Editing a minibinder against a Thermoprotei lipoate-protein ligase

The target, lipoate-protein ligase from Thermoprotei: MKKASVLKKIKGGKTVKIDVEIDDGKIHNIVISGDFFVYPQEALEELENKLKGCSLNKAKSILKEYAEKITVLGFTLDDVAELLEKAFKA

The starting minibinder, 89 residues long: QELDIKVYFRAETDNPFALEQAKKMAAELLEFFKKNGSPNILFRFDLPDPEEFKNMSEKEIEEFFRKKVEEIKKDYLEFVKIIKKKLNQ

The site centres on the target's stretch from Ser33 to Gln41, which pairs with the binder's second strand through backbone hydrogen bonds. The binder's third helix lies across target Phe37, Tyr39, Thr71 and Leu73, and salt bridges flank this patch. All structures and outcomes here are a model's predictions, and none comes from an experiment. Each mutant is compared with the baseline, the best design so far.

What does P48S, in a binder loop, do to the starting design?

Prediction: Modelled binding is essentially unchanged. Pro48 has no lasting contact with the target, and serine only grazes target Lys17. The edit is not kept.

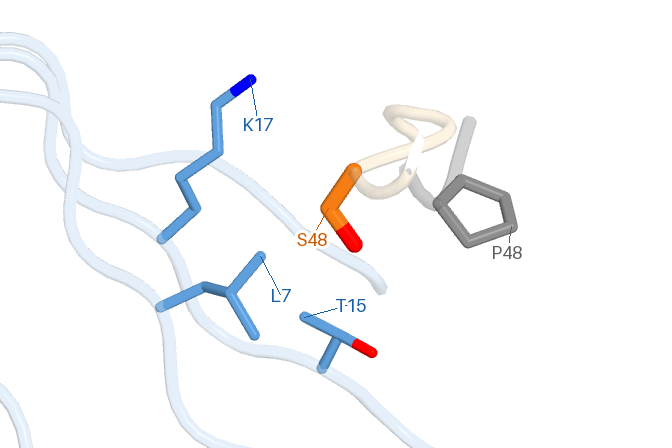
P48S near target Leu7, Thr15 and Lys17, with the old side chain gray, the new one orange and target residues blue. Here and below, any dashes link polar atoms that lie close in one sampled model; the discussion ignores those that don't recur across predictions.

How does E31D fare in the binder's first helix?

Prediction: The mutant comes out about level with the baseline, which stays. The edit shortens an acidic side chain that does not engage the target at either length.

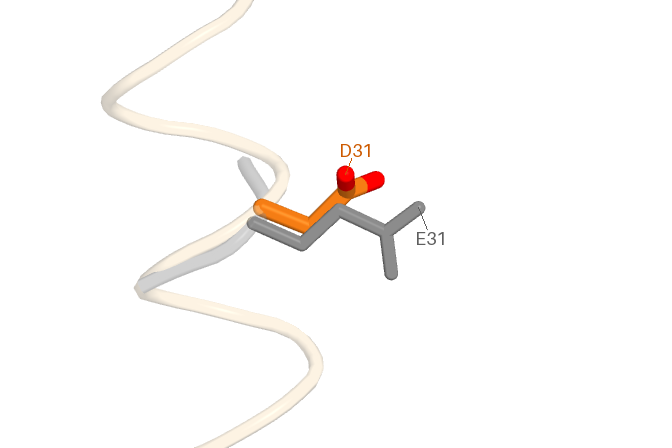
E31D, with no target residue near enough to draw.

What follows from I41M, in the second strand?

Prediction: This mutant is expected to be a stronger binder and becomes the baseline. Like isoleucine, Met41 rests against target Phe37 and hydrogen-bonds through its backbone to target Gln41, but it also reaches target Tyr39. A longer, flexible nonpolar chain probably covers this aromatic patch better. Elsewhere, binder Ile5, Pro39 and Glu78 gain contacts, while binder Asn40 loses some.

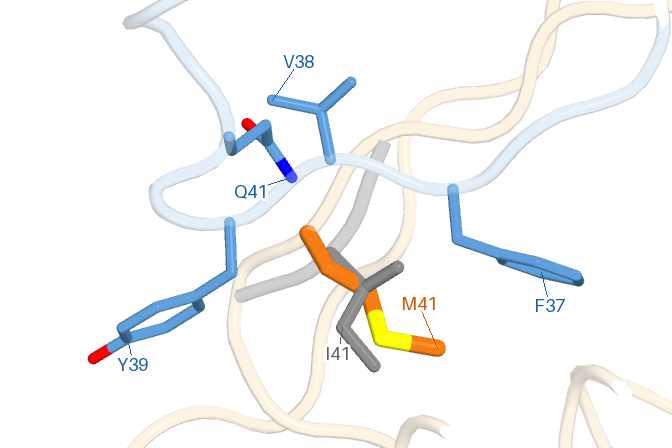
I41M among target Phe37, Val38, Tyr39 and Gln41.

What is the effect of E71K, a charge reversal in the third helix?

Prediction: Computed binding holds steady, and the edit is dropped. Glu71 sits near the like charge of target Asp35, whereas lysine lies against target Lys14, perhaps trading one unfavorable pairing for another.

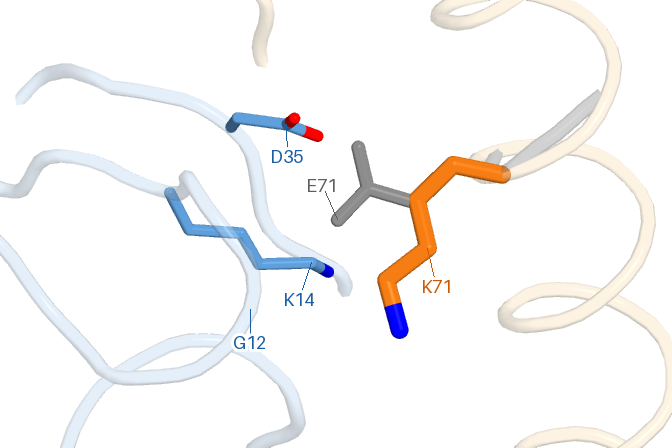
E71K beside target Gly12, Lys14 and Asp35.

How does K68H, in the same helix, compare?

Prediction: It roughly ties with the baseline and is not adopted. Lys68 forms a salt bridge with target Asp35, which histidine merely brushes, so that bridge seems dispensable.

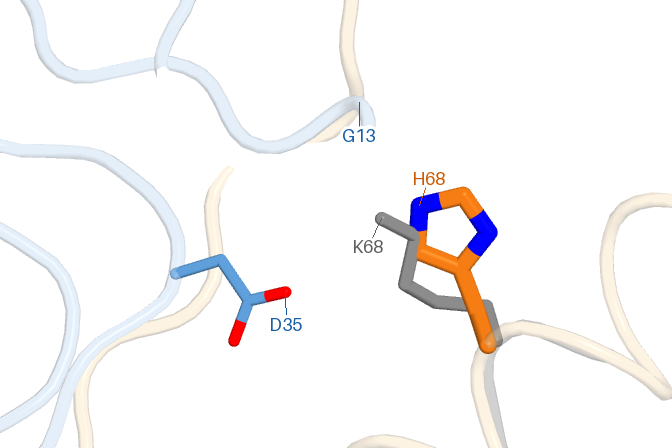
K68H with target Gly13 and Asp35.

What happens with L42Y, in the second strand?

Prediction: Expected binding is about the same, so Leu42 stays. Both residues make the backbone hydrogen bond to target Val38 and sit against target Val38, Gln41 and Leu44. The larger ring finds no new partner.

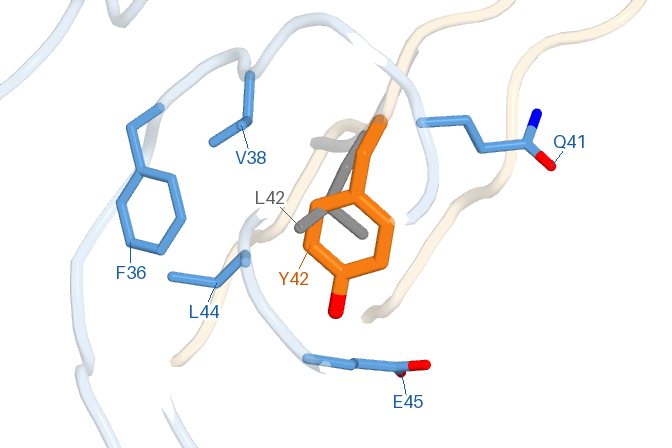
L42Y near target Val38, Gln41 and Leu44.

What does adding a hydroxyl through F79Y do in the third helix?

Prediction: The mutant falls far behind in the prediction and is discarded. Phe79 nestles among target Phe37, Val38, Tyr39, Thr71, Val72 and Leu73. Tyrosine keeps those neighbors and adds hydrogen bonds to the target's backbone, so the contacts alone do not explain the drop. Burying a polar group in a snug pocket may cost more than those bonds repay.

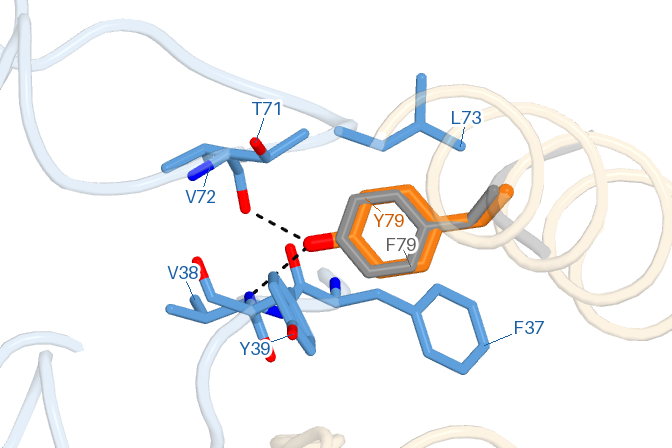
F79Y among target Phe37 to Tyr39 and Thr71 to Leu73.

How does D75W, one helical turn away, turn out?

Prediction: A much weaker binder is expected, and Asp75 remains. The aspartate forms a salt bridge with target Lys14 and touches target Phe37 and Leu73. Tryptophan leans on target Lys14, Asp35 and Phe37 but cannot form the bridge, and binder Lys68 loses its own bridge too. Lost charge and added bulk may both contribute.

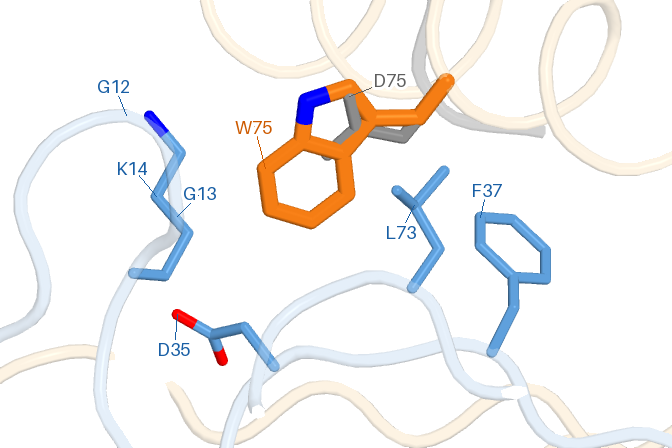
D75W with target Lys14, Asp35, Phe37 and Leu73.

What comes of pairing N40H, in the loop before the second strand, with R44Y, in that strand?

Prediction: Modelled binding barely moves, and neither edit is kept. His40 adds contacts with target Gln41 and Glu42, including a hydrogen bond to the latter. Tyr44 retains the backbone pairing with target Phe36 but lacks arginine's salt bridge to target Glu48 and hydrogen bond to target Ile32. Gains and losses may cancel.

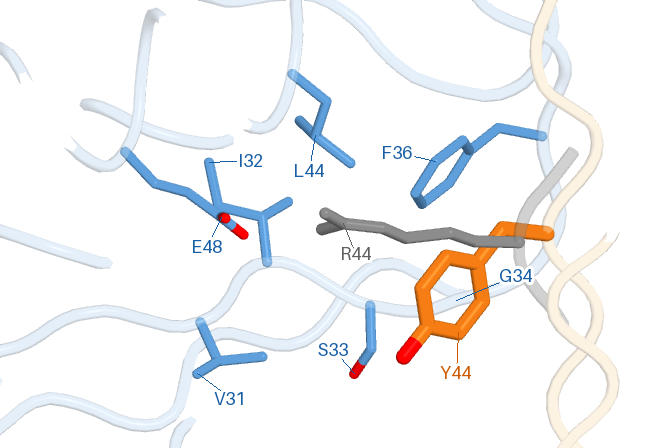
R44Y near target Ile32, Ser33, Phe36 and Glu48.

What about R44A with D46N, both in the second strand?

Prediction: The pair finishes about even with the baseline and is set aside. The salt bridges from binder Arg44 to target Glu48 and from binder Asp46 to target Lys17 disappear. Backbone hydrogen bonds to target Phe36 and Gly34 persist, and Asn46 adds one to target Asp35, suggesting that these charges are not essential.

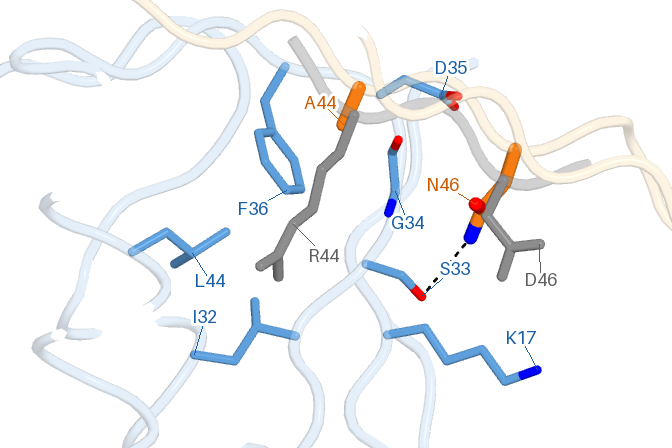
R44A and D46N with target Lys17 and Ile32 to Phe36.

How does the design respond to E78P, in the third helix?

Prediction: Predicted binding is sharply reduced, so the baseline stands. Glu78 rests on target Leu73, while proline makes no stable contact. Proline lacks the backbone amide hydrogen that a helix needs, so it probably distorts the segment carrying binder Phe79.

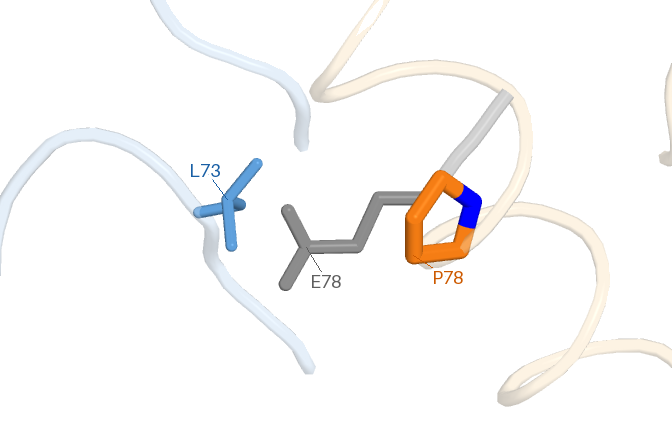
E78P beside target Leu73.

What results from N40K in the loop together with E78F in the third helix?

Prediction: This mutant comes out ahead in the prediction, and both edits join I41M in the baseline. Lys40 keeps asparagine's backbone hydrogen bond with target Gln41 and now also lies against that residue. Phe78 only skims target Leu73, which glutamate contacts more fully. These small shifts do not clearly explain the gain, and neither edit can be credited alone.

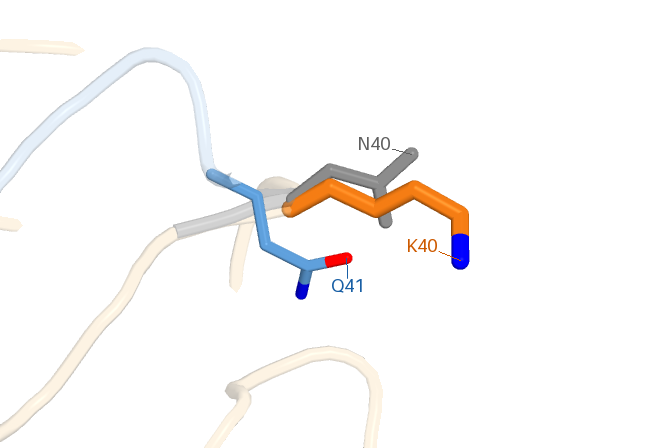
N40K beside target Gln41.

What does the smaller side chain of F79L do in the third helix?

Prediction: The mutant is expected to bind far more weakly and is not kept. Of the target residues surrounding phenylalanine, leucine holds only Phe37 and Thr71, presumably leaving the pocket underfilled.

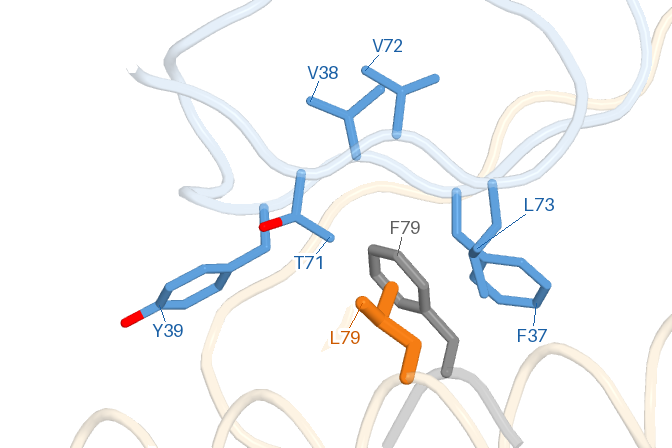
F79L among target Phe37 to Tyr39 and Thr71 to Leu73.

Where does A27E, in the first helix, leave the design?

Prediction: No real change in binding is predicted, and Ala27 stays. Neither alanine nor glutamate makes a persistent contact with the target.

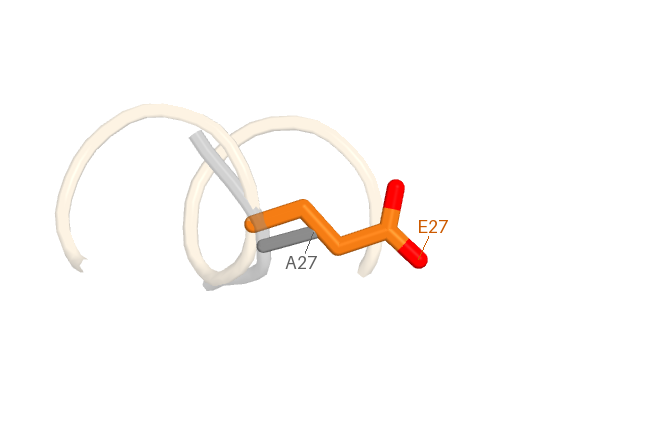
A27E, with no target residue within drawing range.

How do Y76H and I83V, both in the third helix, perform together?

Prediction: Computed binding roughly matches the baseline, so neither is carried forward. His76 meets target Phe37 as tyrosine does. Val83 keeps isoleucine's contact with target Tyr39 but loses target Thr71. Smaller side chains appear tolerable here, at least in this combination.

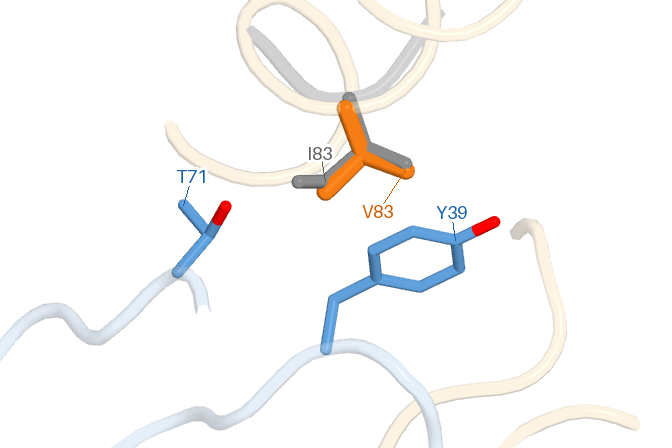
I83V with target Tyr39 and Thr71.

What does the larger ring of F79W do in the third helix?

Prediction: It trails the baseline by a wide margin in the prediction, and Phe79 is retained. Tryptophan contacts target Thr71 and Leu73 but loses target Phe37, Val38, Tyr39 and Val72. It is probably too large to seat where phenylalanine does.

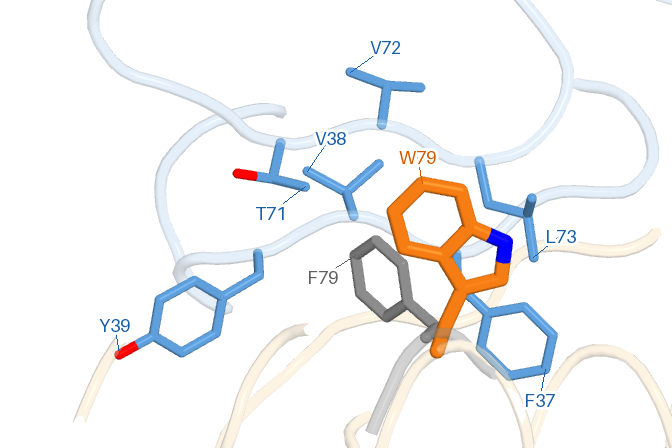
F79W among target Phe37 to Tyr39 and Thr71 to Leu73.

The best design overall carries N40K, I41M and E78F: QELDIKVYFRAETDNPFALEQAKKMAAELLEFFKKNGSPKMLFRFDLPDPEEFKNMSEKEIEEFFRKKVEEIKKDYLFFVKIIKKKLNQ

It is expected to be a much stronger binder than the starting design, and its interface is modelled with confidence.

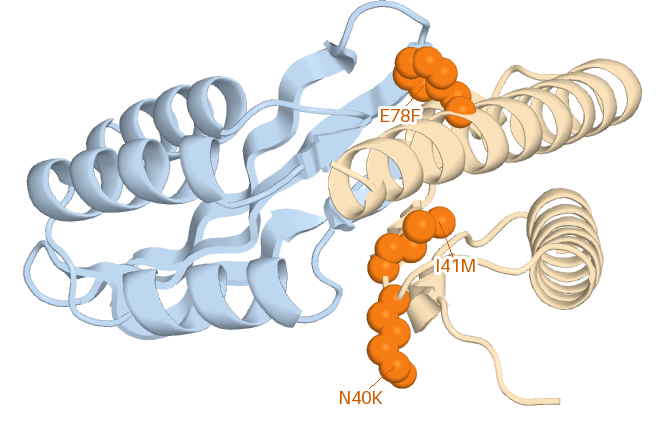
The final complex, with the target pale blue, the binder pale orange and the side chains from N40K, I41M and E78F as orange spheres.

For this target, the predictions favor a binder whose positions 40 to 46 pair backbone to backbone along target Gly34 to Gln41, with nonpolar side chains covering target Phe37 and Tyr39. The clearest preference is phenylalanine at binder position 79, where smaller, larger and hydroxyl-bearing replacements all fare far worse. They also favor methionine at binder position 41, a small acidic residue at 75 facing target Lys14, and binder Lys40 and Phe78 as a pair.

The predictions argue against tryptophan at binder position 75 and proline within the third helix. They are largely indifferent to the edits tried at binder positions 27, 31 and 48, which scarcely meet the target, and to losing the salt bridges at binder positions 44, 46 and 68 in the mutants examined.